Changing a minibinder against a bacterial DUF5615 protein

The most distinctive residue of this site was a glutamate near the target's C terminus, which offered its backbone to a binder strand and its charge to a binder arginine. The target was a bacterial DUF5615 domain-containing protein, and the binder was an 81-residue minibinder. All structures and effects on binding described here were computed predictions, and none was measured.

The target sequence: MTTIWVDAHLSPAIATWITITFSITALALRDLGLRDAEDAEIFQAAKAQGVILMTKDSDFVDLVDRLGSPPQIIWLTCGNTSNARLKEILSVTLPEALKLLRSGEALVEITGN

The starting design: DVRLVFEDSEYGRRGRIDVDRRIADQILDYLRDNRIRDLRRLLRREYPELRGVASVEIRIRERRRGDDRDRERRVIYQLLD

Modelled complex:
């Protein structure tokens, strides 16, 4: 079962939209009680559950480089975007990112215009 | 070493492009500097087969001295607005 945790810097509405649109489980860190948690705490929780962490924060990329997977990381490098624009990017890119993650990749970057 | 992987919109087959060194260096510079609009312009100009493609996987292989394993970076780039 694929589960995505959506970083607190992203709107919880993104997690809801991913769940509905792709028929997978996506949960906002805010709803998991991790809104104000340090990056190391979030990483360890995500590791324990074996989830994919979707984030804009390069600190989680650094963590997975040093400590290894799990968790797996989707790193959003598309800059400051509206929720609507992020949904447009993810509609096109997330299916391919998930294929790579399911094949064993620890980290996939997503970006767009 | 950079490779582009994409789905050919006309036939639904995956296309692959081995990027020459000069263009690869530009791609990496644009990604590092977050010059995403310039990256789109470069890719569409240099690779006409990407016109009409919704997304492309940019595979970046980094050669490591003394290590048998290459590290691969996978960037999924949305081409269409």
């Amino acid at each position: 079962m694929t589960t995505i945790w959506v970083d607190a810097h992203l709107s919880p509405a993104i997690a809801t939209w991913i769940t509905i649109t792709f028929s997978i489980t996506a949960l906002a860190l805010r709803d998991l009680g991790l809104r104000d948690a340090e990056d190391a705490e979030i990483f360890q929780a995500a590791k324990a559950q074996g989830v994919i962490l979707m984030t804009k924060d390069s600190d989680f990329v650094d963590l997975v480089d040093r400590l290894g997977s799990p968790p797996q990381i989707i790193w959003l490098t598309c800059g400051n975007t509206s929720n609507a624009r992020l949904k447009e990017i993810l509609s096109v890119t997330l299916p391919e990112a998930l294929k790579l993650l399911r094949s064993g990749e620890a980290l996939v970057e997503i970006t767009g215009n | 070493d950079v490779r582009l992987v994409f789905e050919d919109s006309e036939y639904g087959r995956r296309g692959r492009i081995d990027v020459d060194r000069r263009i690869a260096d530009q791609i990496l510079d644009y990604l590092r500097d977050n010059r995403i609009r310039d990256l789109r312009r470069l890719l569409r100009r240099e690779y006409p087969e990407l016109r009409g493609v919704a997304s492309v996987e940019i595979r970046i292989r980094e050669r490591r001295r003394g290590d048998d394993r290459d590290r691969e970076r996978r960037v999924i780039y949305q081409l269409l607005d």

That glutamate was target E109. In the starting model the binder's fourth strand ran alongside it, with backbone hydrogen bonds from binder R74 to target E109 and from binder I76 to target E109 and T111. The I76 side chain lay against a helical surface formed by target T93, E96, A97 and L100. Binder R71, R73 and R74 formed salt bridges with target D65, E109 and E105, respectively, while the binder's second helix met the end of the target chain at G112 and N113.

The first change, E57Y, when placed in the starting design, shifted predicted binding very unfavorably. Binder E57, in the third strand, had rested against target L100, and with tyrosine there the binder could not be placed reliably. A rigid aromatic ring may have been too bulky for the space, although there was no dependable structure to confirm a clash. The starting design remained the running best.

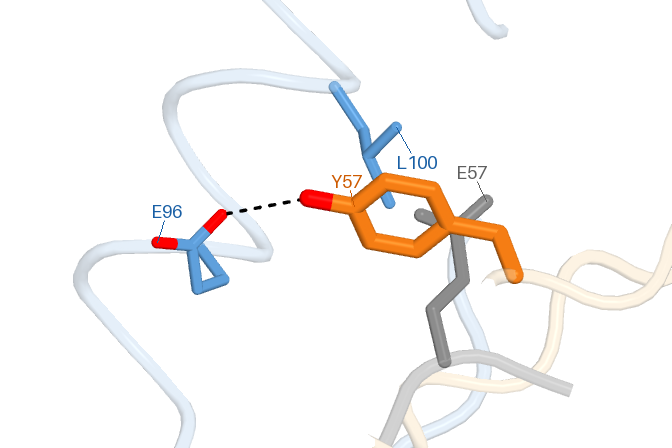
Binder E57Y beside target E96 and L100, with the old side chain in gray, the new one in orange and the target's residues in blue. In every panel, a dashed line is a polar contact in that particular model; a bond that most other predictions lack is treated as absent in the text.

The binder was next changed by R40P, and what followed for predicted binding was impairment. Position 40, in the binder's second helix, only grazed target N113 as either arginine or proline. The loss appeared a turn away, where binder I36 came off target G112 and N113. Proline lacks the amide hydrogen that a helix uses for hydrogen bonding, so I suspect a local distortion. The change was dropped.

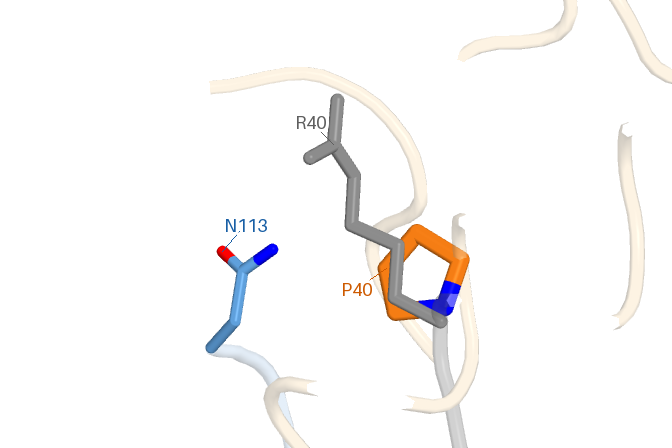
Binder R40P beside target N113.

Due to A54S and R74L together, the modelled interaction was severely undermined. Binder A54, in a loop, had only brushed target V92, whereas binder R74 had lain against target L100 and E105 and paired with the charge of E105. Leucine could not supply that salt bridge, making it the likelier culprit. Still, the mutant had no trustworthy bound arrangement and the changes were not separated. Neither was kept.

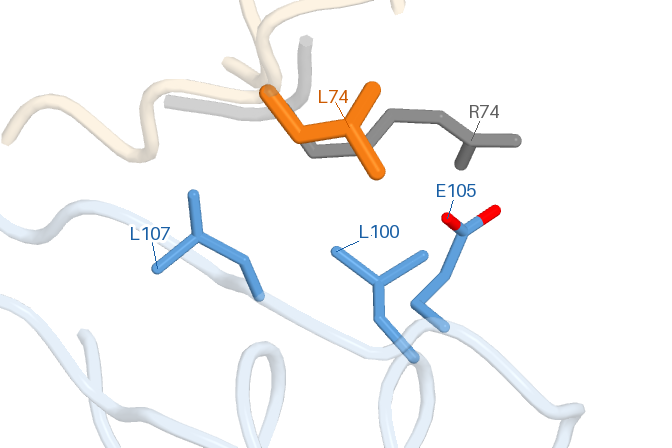
Binder R74L with target L100, E105 and L107.

The predicted affinity of the I36N, R73E, V75N and I76A mutant decreased sharply. All these binder positions had touched the target: I36 at G112 and N113, R73 and V75 at E109, and I76 along the helical surface. The changes stripped away hydrophobic bulk and put a negative charge where an arginine had paired with target E109. Any of this could explain why no clear binding mode emerged, and the running best stood.

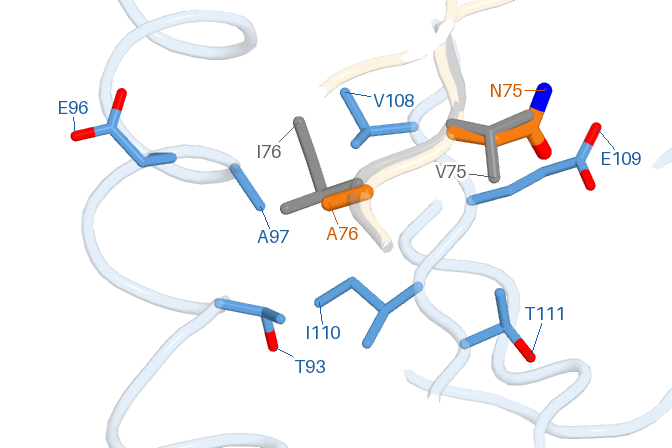
Binder I76A and V75N, overlaid on the earlier design's pose, with target T93, E96, A97 and V108 through T111.

For R14H, A54M, R74Y and V75Y, the computed call was that binding went far down. Binder R14 had been close to the like charge of target K99, and binder A54 had hardly reached target V92. Any relief from removing that repulsion was apparently outweighed. The tyrosines gave up the salt bridge to target E105 and put large rings on the strand beside target E109, which may have crowded it. The binder's placement was too uncertain to tell, and the set was discarded.

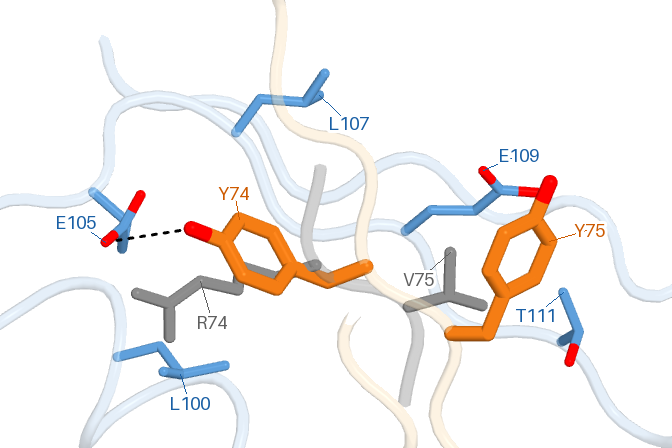
Binder R74Y and V75Y with target L100, E105, L107, E109 and T111.

Predicted engagement of the target by the A54V and Q78M mutant waned. Binder Q78 had hydrogen bonded to target R85, leaned on target I89 and V92, and joined its backbone to that of target T111. Methionine is similar in length but lacks the polar amide, while valine added a branch to the binder loop near target V92. With no convincing docked structure, I could not apportion the loss, and neither change went forward.

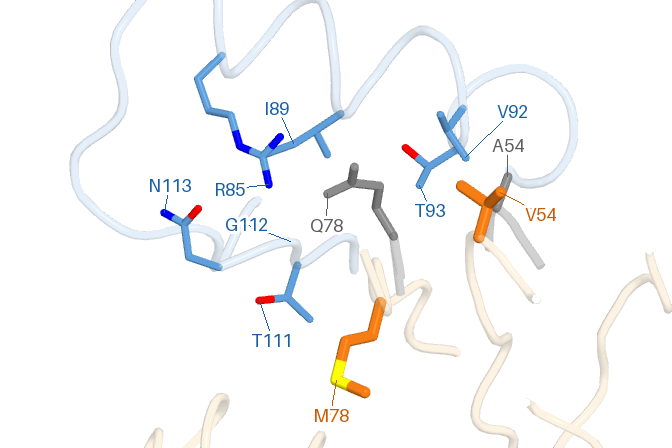
Binder Q78M and A54V with target R85, I89, V92, T93 and T111 through N113.

R40E and E57D, when placed in the running best, shifted modelled binding unfavorably. Binder E40 gained a hydrogen bond to target N113, which the arginine had scarcely reached. The shorter binder D57, however, lost the contact with target L100 and sat near the negative charge of target E96. Lost packing and repulsion plausibly cost more than the new bond returned, so the starting design stayed.

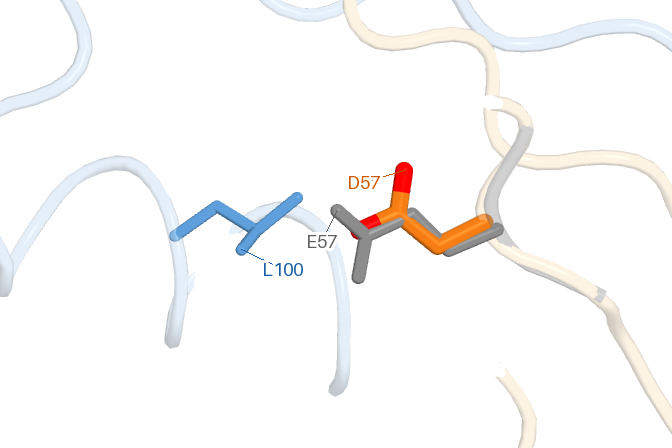
Binder E57D beside target L100.

The binder was then changed by Y77F and Q78P, and what followed was a large predicted enhancement. Binder F77 kept the tyrosine's contact with target T111 but not with G112. Binder P78 gave up the glutamine's hydrogen bonds to target R85 and T111, and its packing moved from target I89 and V92 to T93, T111 and G112. Elsewhere, binder V75 reached target T111, binder I36 left target N113, and binder R40 and E57 approached the like charges of target R85 and E96, respectively.

Those contacts alone hardly accounted for so large a gain. Proline may have fixed the end of the strand in a shape that suited the target, but its effect was not separated from the loss of the tyrosine hydroxyl. Both changes entered the running best.

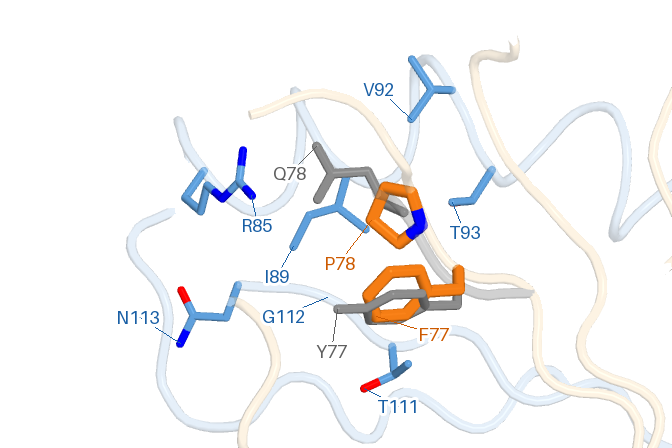
Binder Q78P and Y77F with target R85, I89, V92, T93 and T111 through N113.

Due to I36S, the predicted interaction was reinforced. This serine in the binder's second helix still touched target G112, as isoleucine had, and added a hydrogen bond to the backbone of target N113. Binder R40 now bonded to the backbone of target G112 and binder F77 settled against that glycine, although binder V75 and P78 drew away from target T111. A small hydroxyl side chain seemed a better partner for the polar backbone at the chain end than a branched hydrocarbon. S36 was carried forward.

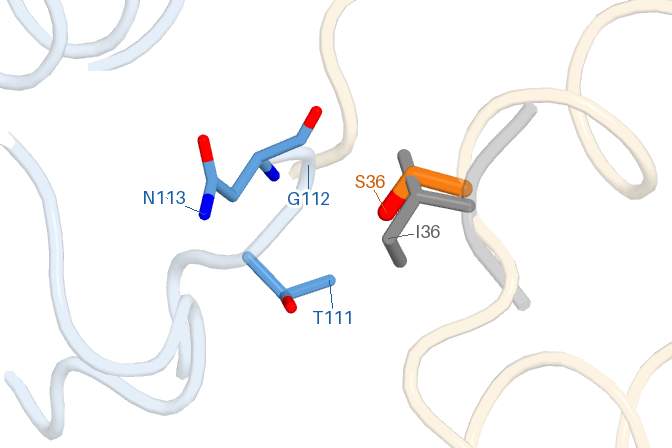
Binder I36S with target T111, G112 and N113.

The computed affinity of the E57L and R73A mutant was about maintained. Binder L57 met target L100 as the glutamate had, while binder A73 lost the salt bridge to target E109. Binder A54 picked up target V92, binder V75 regained target T111, and binder I76 traded target V108 for I110. Either the salt bridge mattered little or the new packing offset its loss. The running best was left as it was.

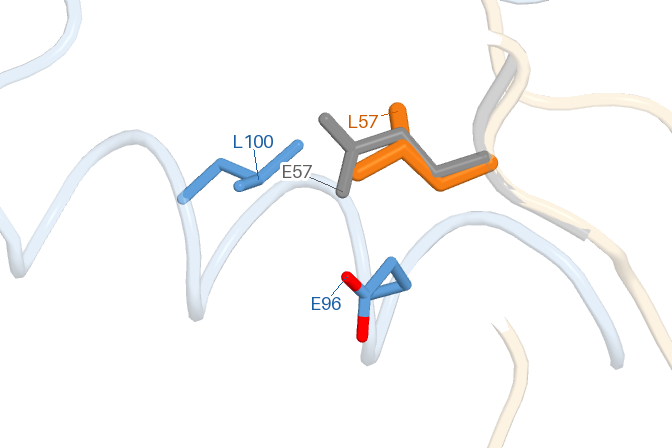
Binder E57L with target E96 and L100.

For L80K, the call was that predicted binding stayed essentially flat. Binder L80, in the tail beyond the fourth strand, had only skimmed target V92, and lysine found no lasting partner. There was apparently little to lose at this edge, and the change was not adopted.

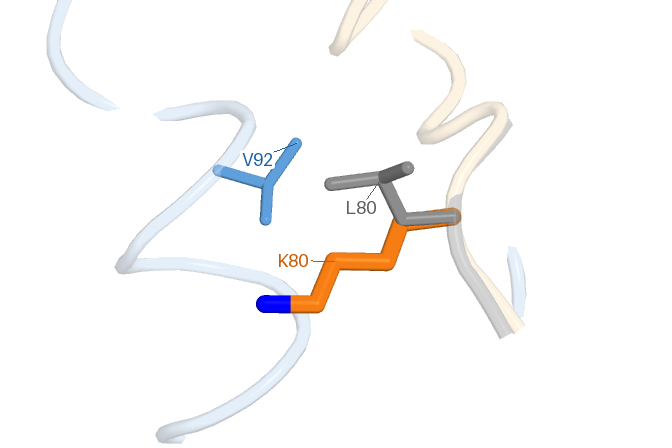
Binder L80K beside target V92.

Modelled engagement of the target by the I76T mutant waned drastically. In the running best, binder I76 nestled among target T93, E96, A97, L100 and V108 while its backbone paired with target E109 and T111. Threonine kept the beta branch that suits a strand, but was smaller and brought a hydroxyl into a largely nonpolar contact. This change alone left the binder without a reliable placement, suggesting that position 76 was a hydrophobic anchor. The mutant was set aside.

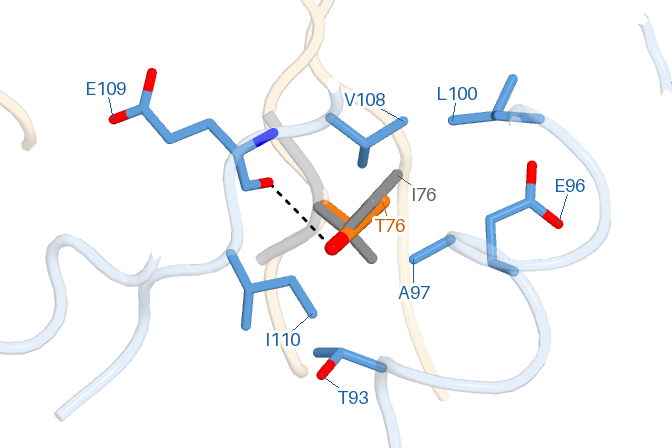
Binder I76T with target T93, E96, A97, L100 and V108 through I110.

A54P, S55W, E57M and I76V, when placed in the running best, shifted predicted binding favorably. Binder S55, in the third strand, had made only glancing contact with target V92, T93 and E96, whereas tryptophan spread across V92 and E96. Binder P54 remained at the fringe of target V92, and binder M57 touched target L100 more lightly than the glutamate had. Binder V76 no longer reached target L100 or V108, but kept T93, E96, A97 and the backbone pairing.

The broad indole surface and the removal of an acid near target E96 were both plausible benefits, though no change was isolated. Valine is nearly the shape of threonine, so its acceptance hinted that polarity had been the trouble with I76T, with the caveat that its neighbors now differed. All four changes joined the running best.

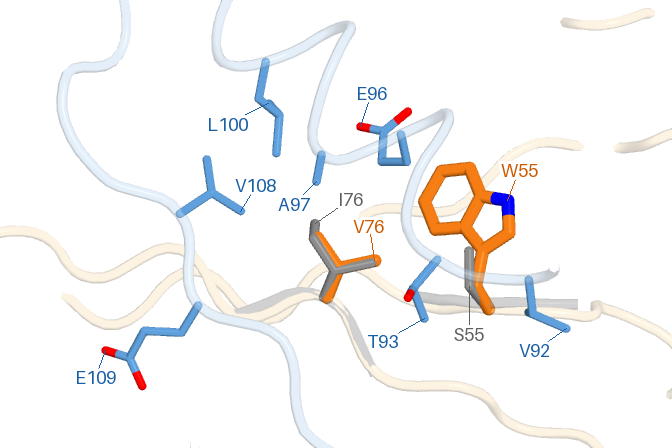
Binder I76V and S55W with target V92, T93, E96, A97, L100, V108 and E109.

The binder was changed by M57R and D81N, and the predicted consequence was impaired binding. Binder R57 lay more fully against target L100 and formed a salt bridge with target E96, but binder R14 lost the bridge it had by then made to the same glutamate. At the binder's terminus, N81 brushed target R85 and E88, where aspartate had brushed R85 alone. The arginines may have competed for one partner, so that the new bridge merely displaced a useful one. Neither change was retained.

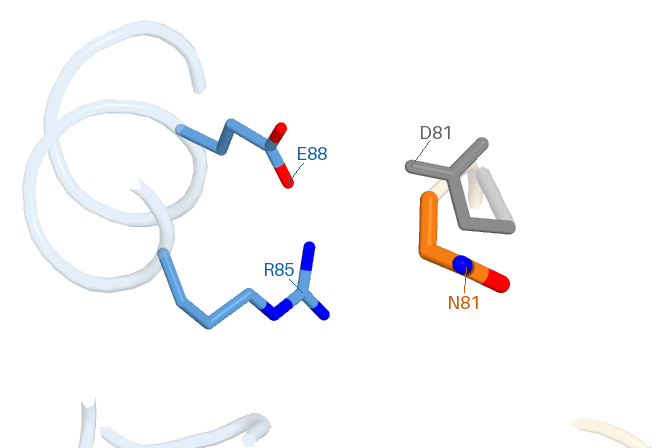
Binder D81N with target R85 and E88.

With L80I, the computed interaction was largely undisturbed. Binder L80 had no persistent target contact in the running best, and isoleucine came to rest on target V92. A small hydrophobic contact from a presumably mobile tail seemed to be worth little, which agreed with the earlier indifference to lysine. Leucine stayed.

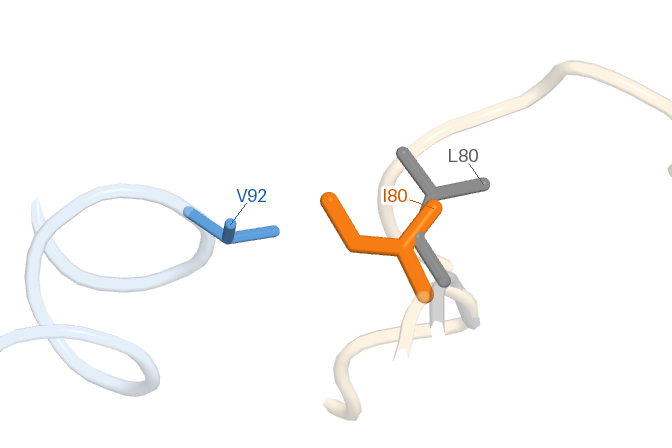
Binder L80I beside target V92.

The expected affinity of the D20P and D81N mutant was roughly maintained. Binder position 20, in a loop, had no regular contact with the target before or after. Binder N81 made a backbone hydrogen bond to target R85, which the aspartate had only grazed, without evident benefit. The pair was not kept, but this tolerance of D81N pointed toward M57R as the cause of the earlier loss.

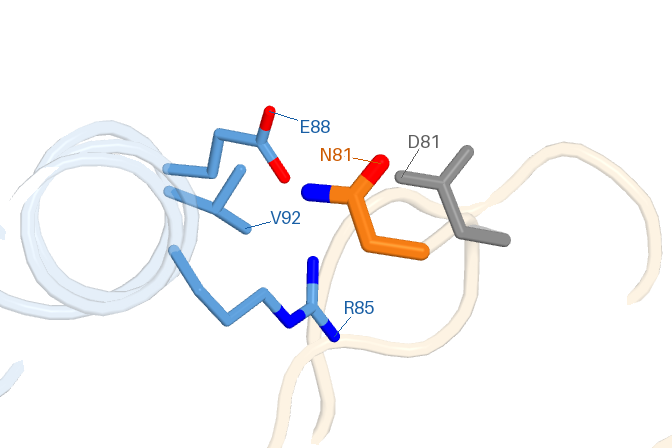
Binder D81N with target R85, E88 and V92.

For N34H, R74P, V76S and F77S, the call was that modelled binding went steeply down. Binder N34, in a loop, had been only marginally in touch with target T77, G79 and T111, but the other changes fell on the paired strand. Proline at binder position 74 removed both the charge that met target E105 and an amide hydrogen available for strand pairing. The serines replaced the nonpolar groups lying on the target helix and on target T111 and G112. No credible complex was obtained, so the blame could not be divided, and the mutant was rejected.

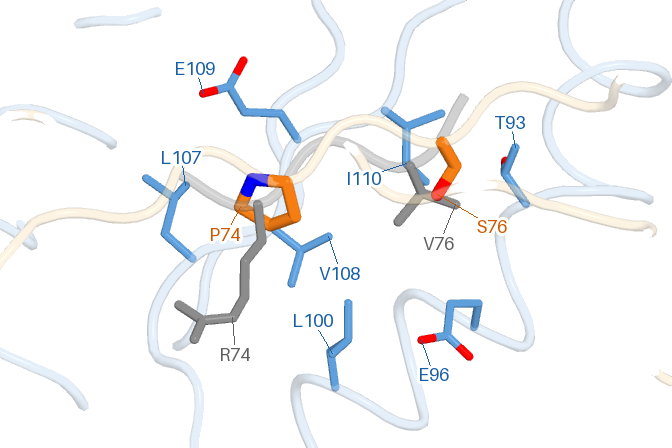
Binder V76S and R74P, overlaid on the earlier design's pose, with target T93, E96, L100 and L107 through I110.

The best design overall therefore carried I36S, A54P, S55W, E57M, I76V, Y77F and Q78P. It was predicted to bind far better than the start, and its interface was modelled with confidence.

The final sequence: DVRLVFEDSEYGRRGRIDVDRRIADQILDYLRDNRSRDLRRLLRREYPELRGVPWVMIRIRERRRGDDRDRERRVVFPLLD

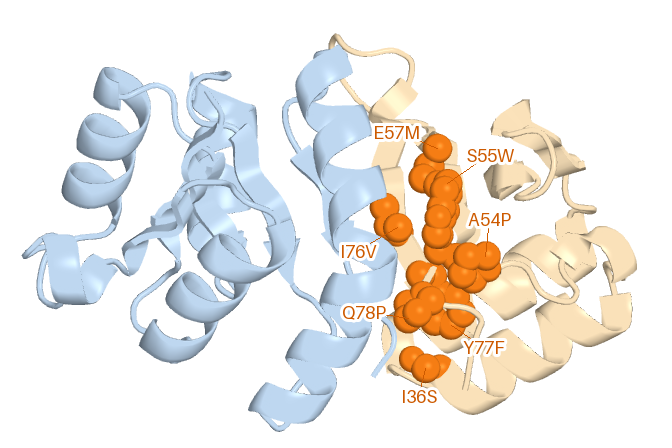
The whole final complex, with the target in pale blue, the binder in pale orange and the side chains that differ from the start as orange spheres.

What the predictions favored was a binder strand paired through positions 74 and 76 with the backbone of target E109 and T111. Binder position 76 suited a branched hydrophobic residue, isoleucine or valine, facing target T93, E96 and A97. Arginine at binder position 74 met target E105, and every mutant replacing it fared much worse, though always alongside other changes. Binder F77 and P78 were favored as a pair at the strand's end, and a small polar serine at binder position 36 suited the target's C terminus. Binder W55, accepted as part of a group, covered target V92 and E96. Around this core, binder E7, R14, R71 and R73 formed salt bridges with target K99, E96, D65 and E109, respectively, although the R73 bridge appeared dispensable.

The predictions argued against polar side chains at binder position 76 and proline at position 40. At binder position 57, leucine and methionine were accommodated, whereas tyrosine was strongly disfavored and mutants carrying aspartate or arginine lost ground. Extra contacts from the binder's tail brought no clear gain, and the favored designs kept the paired strand and its hydrophobic anchor while adjusting the residues around them.